# Fitting a nanobody to a Rubrobacter HicB antitoxin

The site on this target, a HicB family antitoxin of a type II toxin-antitoxin system from Rubrobacter, posed a mixed chemical problem. Acidic side chains, hydrophobic groups and exposed backbone lay close together across strands, loops and a helical face. A binder had to cover the nonpolar parts while compensating any polar group that it cut off from water.

Target sequence: MEKRSETMRRFAVAIHPDPEDGGFVASIPSLPGVYGQGETEEEALEDVKAALEFTLESMAERGEELPAGDEIVRELAV

Starting nanobody (VHH) sequence: QVQLVESGGGLVQVGGSLRLSCVVSGSDISEYNVGWYRQAPGKRREMVADIYINGDIRYAGSVKGRFTISRDNAKKTSYLQMNNVKPEDTGVYYCRLLGPDAYWGQGTQVTVSS

This is the structural model for those sequences.
């Protein structure tokens, strides 16, 4: 049997400094309530990825439609 | 000013039970994910349980089936019920509010004795 290839879903991640204790908070703007935290940006990214994976699994278990993922994100200088 | 105060830690025998509480002041907690984390000496702080804004609950594999997280938004309180505790559950337990910002409590020590 030919192995099936899955298309990866892509999500924009916002990462910003945690003003209280330092470190960083990560969020998924298109999925309110999905957050991560870490002492470094890399750790916050890993944490939000784990939260995202859990959230998608929970949605699938409830029979909810999974989001397709986010569009390309770009920065504007002002 | 947001403050989180954990309580209920202490000495517990292997196989025993303990209930931790986290009381929050200075904020409504209904718009935050609430979590319990723990740290043993020489190790990184690790997630134990998270309860999300939408009510979904995530547990670390090592505690699933033994620990139960809950929240009472009206009392601004989260609970961690620890059952059938093991030596590896020893550590400082912290509660955390996580939303656009993160807030941590000071921690409460749990020591599991054999």
């Amino acid at each position: 049997m030919e192995k099936r290839s899955e298309t990866m879903r892509r999500f924009a991640v916002a990462i910003h400094p945690d003003p209280e204790d330092g470190g960083f908070v990560a969020s998924i703007p298109s999925l309110p309530g999905v957050y991560g935290q870490g002492e470094t940006e890399e750790e916050a990214l890993e944490d939000v990825k784990a939260a995202l994976e859990f959230t998608l699994e929970s949605m699938a278990e409830r029979g909810e439609e999974l989001p397709a993922g986010d569009e390309i994100v770009r920065e504007l200088a002002v | 000013q947001v403050q989180l105060v954990e309580s209920g830690g202490g000495l517990v025998q292997v196989g025993g039970s303990l209930r931790l509480s986290c009381v929050v002041s200075g904020s409504d907690i209904s718009e935050y994910n609430v979590g319990w984390y723990r740290q043993a000496p020489g190790k990184r702080r690790e997630m134990v349980a998270d309860i999300y804004i939408n009510g979904d609950i995530r547990y670390a594999g090592s505690v699933k089936g033994r620990f139960t997280i809950s929240r009472d938004n009206a009392k601004k309180t989260s609970y961690l019920q620890m059952n059938n505790v093991k030596p590896e559950d020893t550590g400082v337990y912290y509660c955390r509010l996580l939303g656009p910002d993160a807030y941590w409590g000071q921690g409460t020590q749990v020591t599991v004795s054999s």

Residues were numbered sequentially along each chain, without an antibody numbering scheme. All structures and binding effects were computed rather than measured. Each mutant was made from the baseline, meaning the best design up to that point, and compared with it.

## 1. D101R

The binder was modified through D101R in CDR3, and its predicted affinity for the target rose. The aspartate had only grazed target V25, whereas the arginine formed salt bridges with target D18, E20 and D21. Replacing a negative charge with a positive one beside this acidic cluster probably turned repulsion into attraction. D101R was carried forward.

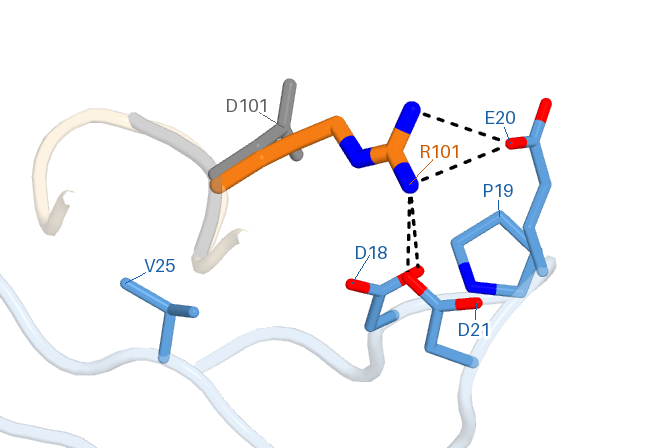
D101R near target D18, P19, E20, D21 and V25, with the old side chain in gray, the new one in orange and target residues in blue. Each close-up shows one of several predicted models, with close polar atoms joined by dashes; the text goes by what most predictions agree on, which may be fewer bonds.

## 2. Y52A

In the presence of Y52A in CDR2, modelled binding appeared diminished. The tyrosine had rested against target A51 and F54 on the helical face, and alanine kept no consistent contact, which suggested that a methyl group was too small to cover this hydrophobic patch. The salt bridge from binder framework R44 to target E43 also disappeared. The baseline kept Y52.

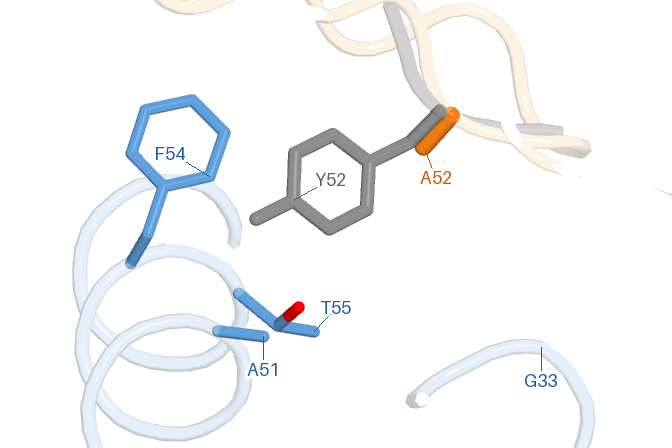
Y52A with target G33, A51, F54 and T55.

## 3. N54Y

For the CDR2 mutation N54Y, the prediction was weaker binding than the baseline. The asparagine had made only glancing contact with target R62. Tyrosine lay against target P32 and hydrogen-bonded to its backbone, so the contacts looked like a gain and did not explain the decline. The mutation was dropped.

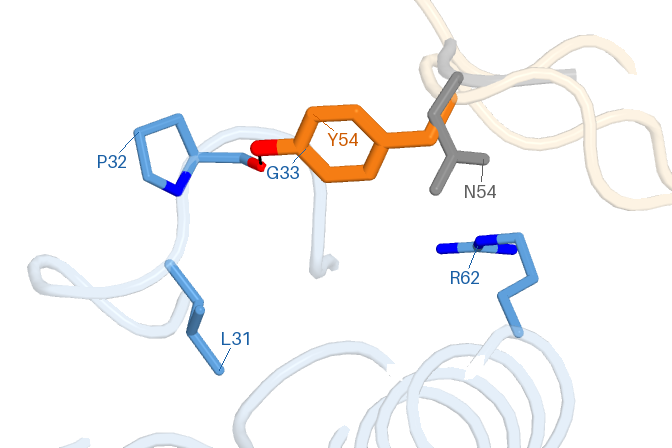
N54Y with target L31, P32, G33 and R62.

## 4. Y52F and I57M

Two CDR2 mutations, Y52F and I57M, modified the binder together, and its computed affinity rose. Phenylalanine covered target A51 and F54 as tyrosine had, while methionine, like isoleucine, only brushed target F54.

The ring at binder position 52 seemed sufficient without its hydroxyl, and removing that group may have lowered the cost of burial against a nonpolar patch. The contacts were unchanged, however, and this mutant alone could not assign the gain to either mutation. Both entered the baseline.

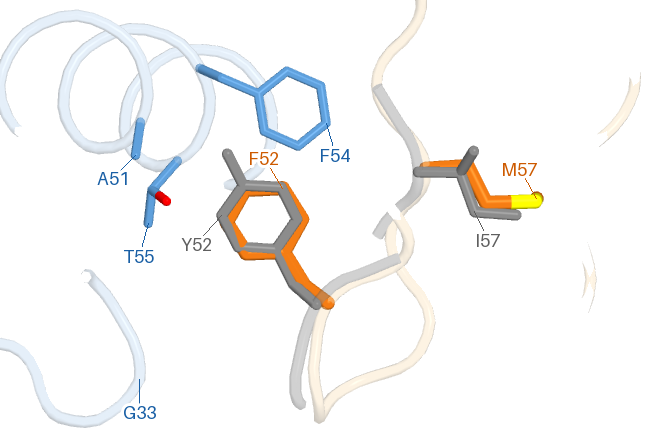
Y52F and I57M with target G33, A51, F54 and T55.

## 5. R101D

With the CDR3 reversion R101D present, predicted binding appeared diminished. In the model of this baseline, R101 only skimmed target E20 and V25, without its earlier salt bridges, and the aspartate made similarly faint contact with target H16, P19 and V25. Direct contacts therefore explained little. Longer-range electrostatics near the acidic cluster would fit the results of both directions of the swap. R101 stayed.

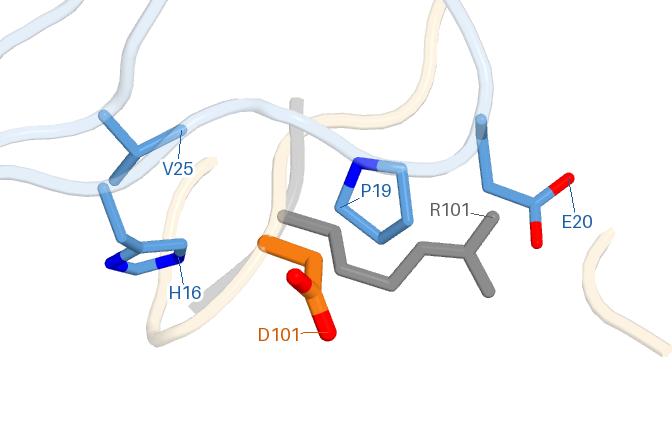
R101D with target H16, P19, E20 and V25.

## 6. G99E and A102S

For G99E with A102S, both in CDR3, the prediction was far weaker binding than the baseline. G99 had lain at the fringe of target V25 and Y35, and A102 had rested on target Q37. The mutant could not be placed reliably on the target, so its contacts were unknown. Glutamate may have crowded the strands or brought unwelcome charge toward an acidic surface, but its effect could not be separated from that of the serine. Neither mutation was kept.

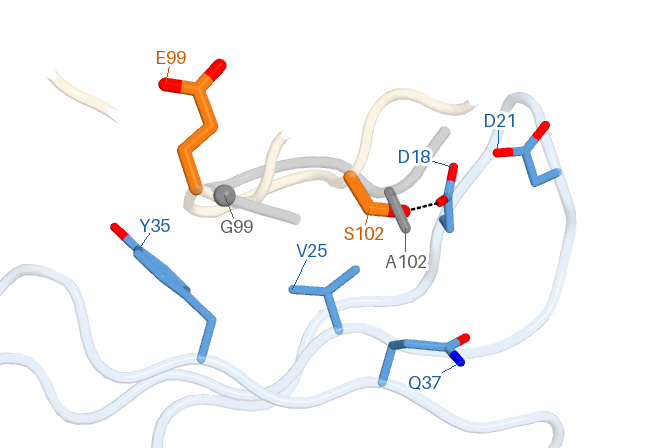
G99E and A102S with target D18, D21, V25, Y35 and Q37.

## 7. D56Y

The binder was altered through D56Y in CDR2, and its expected affinity fell. Aspartate had packed against target F54 and formed a salt bridge with target R62. Tyrosine spread over target F54, T55, S58, M59 and R62 and hydrogen-bonded to target E64, but it could not preserve the charge pair. The wider footprint was apparently worth less than that salt bridge, and D56 was retained.

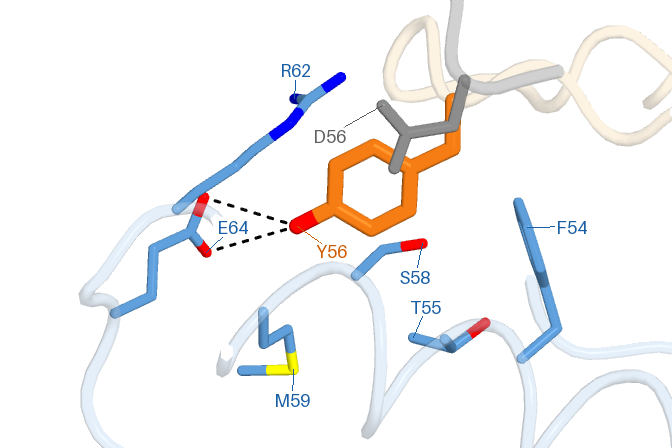
D56Y with target F54, T55, S58, M59, R62 and E64.

## 8. L98I

In the presence of L98I in CDR3, computed binding appeared reduced. Leucine had lain across target V25, Y35, G36 and Q37, and isoleucine kept all of these except V25. The two side chains have the same size and similar hydrophobicity, but isoleucine branches nearer the backbone. Shape thus seemed to determine whether the residue could span this part of the strands. The baseline kept L98.

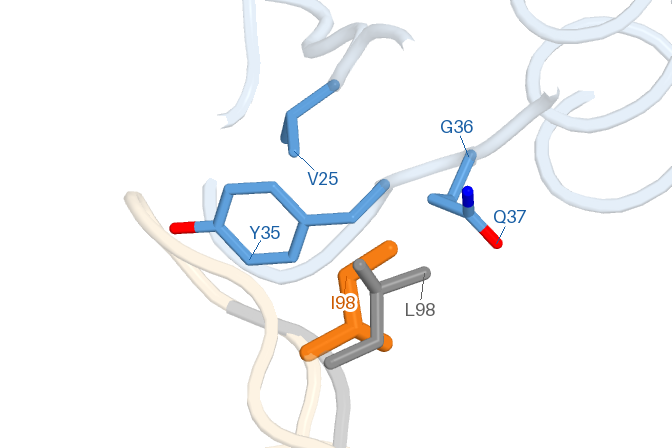
L98I with target V25, Y35, G36 and Q37.

## 9. P100E

The CDR3 mutation P100E left predicted binding about level with the baseline. Both residues made a backbone hydrogen bond to target H16, an interaction that did not require proline's ring. Packing against target Y35 was lost, as was that of binder A102 against target Q37. Those contacts were either minor or offset by something not evident in the model. With no gain to keep, P100 remained.

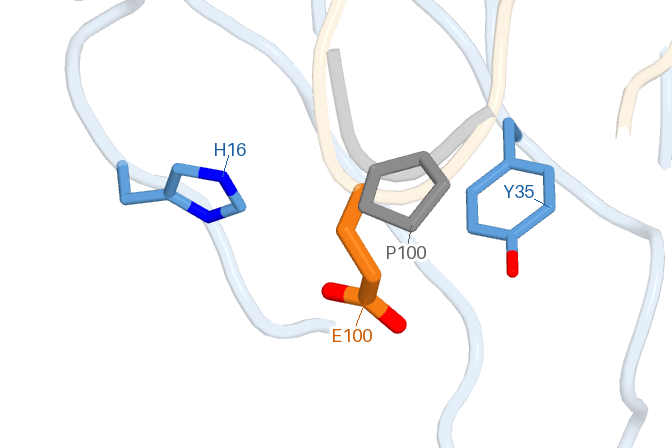
P100E with target H16 and Y35.

## 10. L98G and P100L

CDR3 was modified through L98G and P100L, and the binder's predicted affinity fell sharply. In the baseline, L98 covered target V25 and Y35 through Q37, while P100 rested on target Y35 and made a backbone hydrogen bond to target H16. No dependable bound arrangement emerged for the mutant. Removing the leucine side chain and proline's constraint could have both emptied the contact surface and loosened the loop, though the share of each was unknown. Both mutations were discarded.

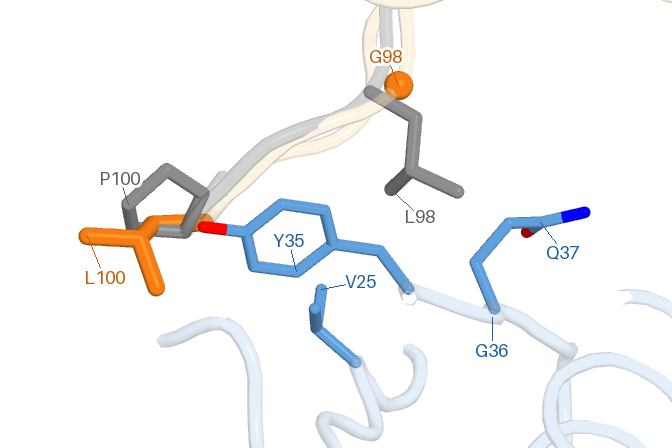
L98G and P100L with target V25, Y35, G36 and Q37.

## 11. M57I

With M57I restoring the original CDR2 residue, modelled binding appeared essentially unaffected. Either side chain made only marginal contact with target F54. Because this mutant retained F52, it separated the pair in mutant 4 and pointed to Y52F as the likely source of that gain. M57 stayed in the baseline.

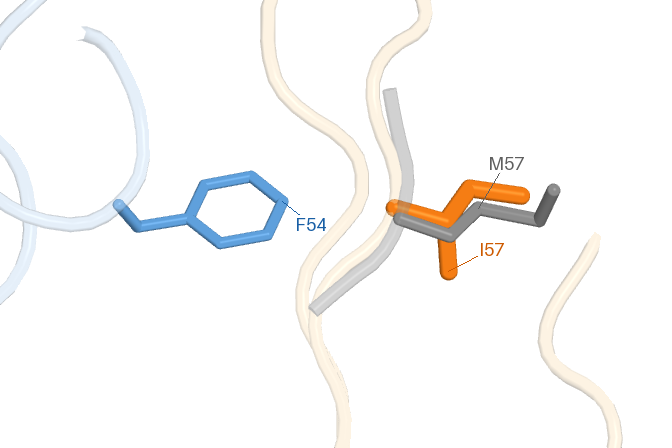
M57I with target F54.

## 12. A102R

For A102R in CDR3, the prediction was improved binding relative to the baseline. Alanine had packed only against target Q37. Arginine lay along target D21, G23, V25 and Q37, formed salt bridges with target D21 and E39, and hydrogen-bonded to target Q37 and the backbone of target G38. It also made a backbone hydrogen bond to target D18.

Arginine probably suited this mixed surface because its long aliphatic stem could pack while its charged tip reached carboxylates and other hydrogen-bond acceptors. A102R was carried forward.

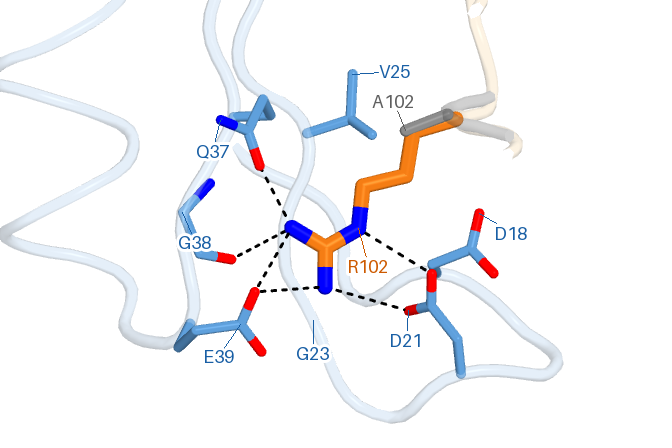
A102R with target D18, D21, G23, V25, Q37, G38 and E39.

## 13. R58F and G99M

The binder was changed through R58F in CDR2 and G99M in CDR3, and its computed affinity dropped steeply. R58 had leaned on target F54, and G99 had lightly touched target V25 and Y35. The mutant's placement was too uncertain for new contacts to be read. As in mutant 6, a large side chain had replaced G99, hinting that the loop needed glycine's small size or flexibility, but a second mutation confounded both cases. The baseline was unchanged.

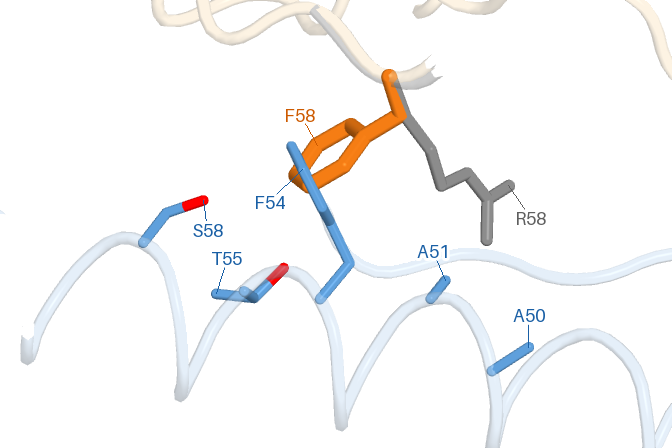
R58F, with the mutant laid onto the earlier design's pose, beside target A50, A51, F54, T55 and S58.

## 14. N33K

In the presence of N33K in CDR1, predicted binding appeared greatly diminished. Asparagine had hydrogen-bonded to the backbone of target G33, and lysine bonded to the backbone of target Y35 instead. That exchange alone hardly accounted for so large a loss. The short, neutral amide may have fitted a space where a longer, charged group was costly to bury. N33 was retained.

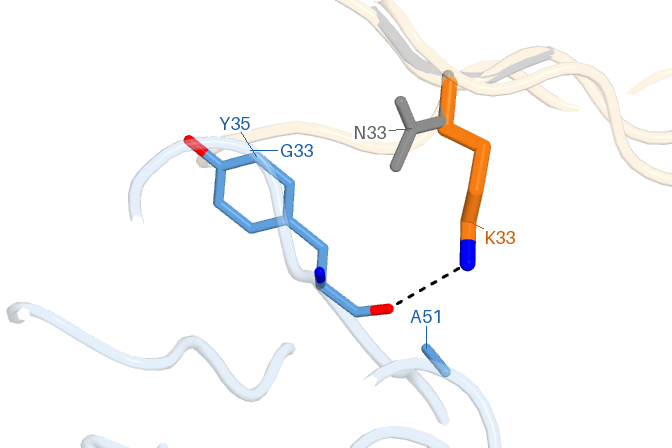
N33K with target G33, Y35 and A51.

## 15. D56A and L98G

For D56A in CDR2 with L98G in CDR3, binding was predicted to be much weaker than the baseline. The mutations removed the carboxylate that had paired with target R62, next to target F54, and the leucine that had covered target V25 and Y35 through Q37. The model gave no trustworthy position for the mutant. Losing support on both the helix and the strands was a plausible cause, although neither mutation was tried alone. Neither was carried forward.

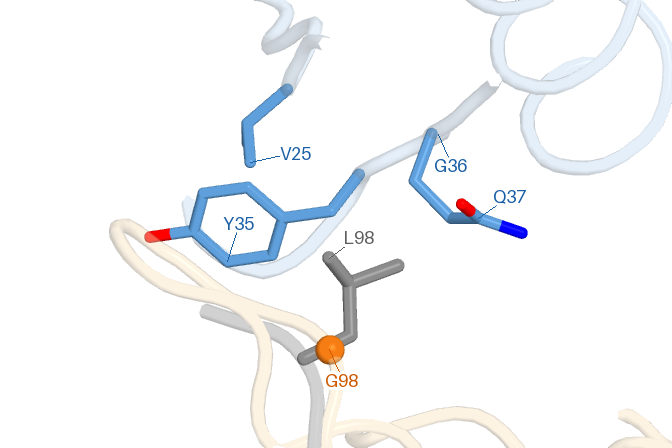
L98G with target V25, Y35, G36 and Q37.

## 16. N33I and L98M

The binder was modified through N33I in CDR1 and L98M in CDR3, and its expected affinity fell markedly. Isoleucine packed against target Y35 but lacked asparagine's hydrogen bond to the backbone of target G33. Methionine kept leucine's contacts with target Y35, G36 and Q37 and lost target V25. Elsewhere, binder R102 gained a hydrogen bond to the backbone of target G22. The lost contacts echoed mutants 14 and 8, so either mutation could have contributed, and both were dropped.

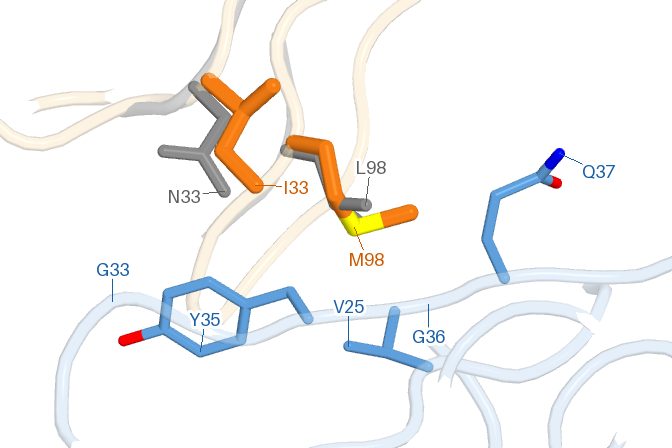
N33I and L98M with target V25, G33, Y35, G36 and Q37.

## 17. R96Q

With R96Q present in CDR3, modelled binding appeared enhanced. Arginine had scarcely reached target Q37, whereas glutamine packed against it and formed a hydrogen bond with it. Binder framework Y37 also gained a hydrogen bond to target Q37. An amide can both donate and accept hydrogen bonds, and the smaller side chain may have allowed this polar group of residues to settle together. R96Q was kept.

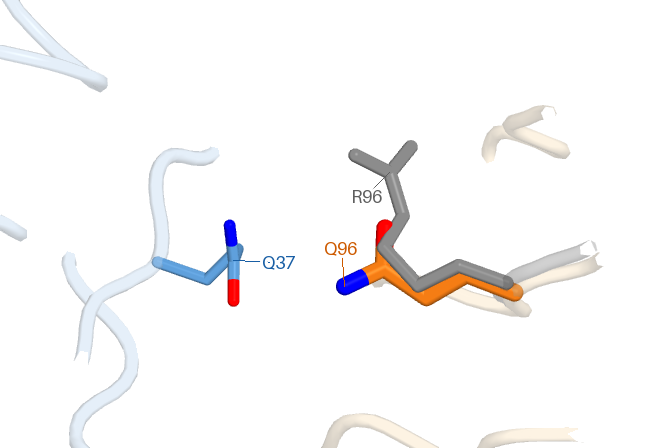
R96Q with target Q37.

## The resulting design

Mutant 17 was the best design overall, carrying Y52F, I57M, R96Q, D101R and A102R. It was predicted to bind far better than the starting nanobody, and its interface was modelled with confidence.

Final sequence: QVQLVESGGGLVQVGGSLRLSCVVSGSDISEYNVGWYRQAPGKRREMVADIFINGDMRYAGSVKGRFTISRDNAKKTSYLQMNNVKPEDTGVYYCQLLGPRRYWGQGTQVTVSS

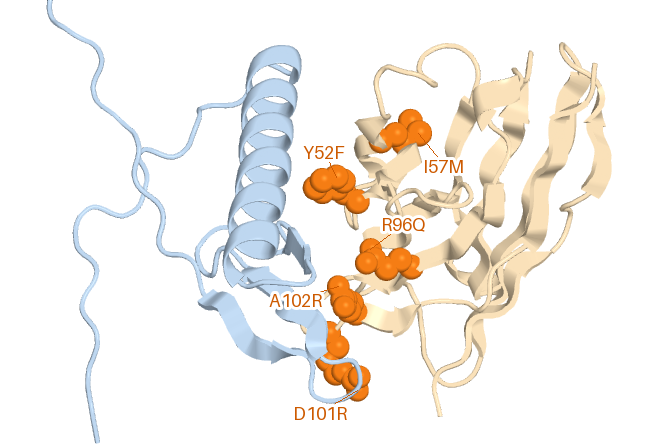
The whole final complex, with the target in pale blue, the binder in pale orange and the side chains that differ from the start as orange spheres.

## What the target wanted from a binder

At the target's acidic patch, the predictions favored arginine at binder positions 101 and 102. In the final model, R101 paired with target D18, and R102 paired with target D21 and E39. Positive charge was not favored everywhere, since neutral glutamine did better at binder position 96, joining binder Y37 and R102 around target Q37.

On and beside the strands, the predictions favored a close fit: leucine at binder position 98, reaching from target V25 to Y35, G36 and Q37, and asparagine at position 33, bonded to the backbone of target G33. Glycine was the safer choice at binder position 99, on the evidence of double mutants only. Position 100 accepted proline or glutamate, each keeping the backbone hydrogen bond to target H16.

On the helical face, they favored an aromatic ring at binder position 52, preferably phenylalanine, against target A51 and F54, and aspartate at position 56 opposite target R62. Binder R58 added packing and R44 paired with target E43, though neither was mutated alone, while position 57 took isoleucine or methionine about equally well.

The predictions argued against an acid at binder position 101, alanine at 52, and the replacements tried for N33 and L98. They also disfavored tyrosine at binder positions 54 and 56, where a larger contact surface came with weaker computed binding.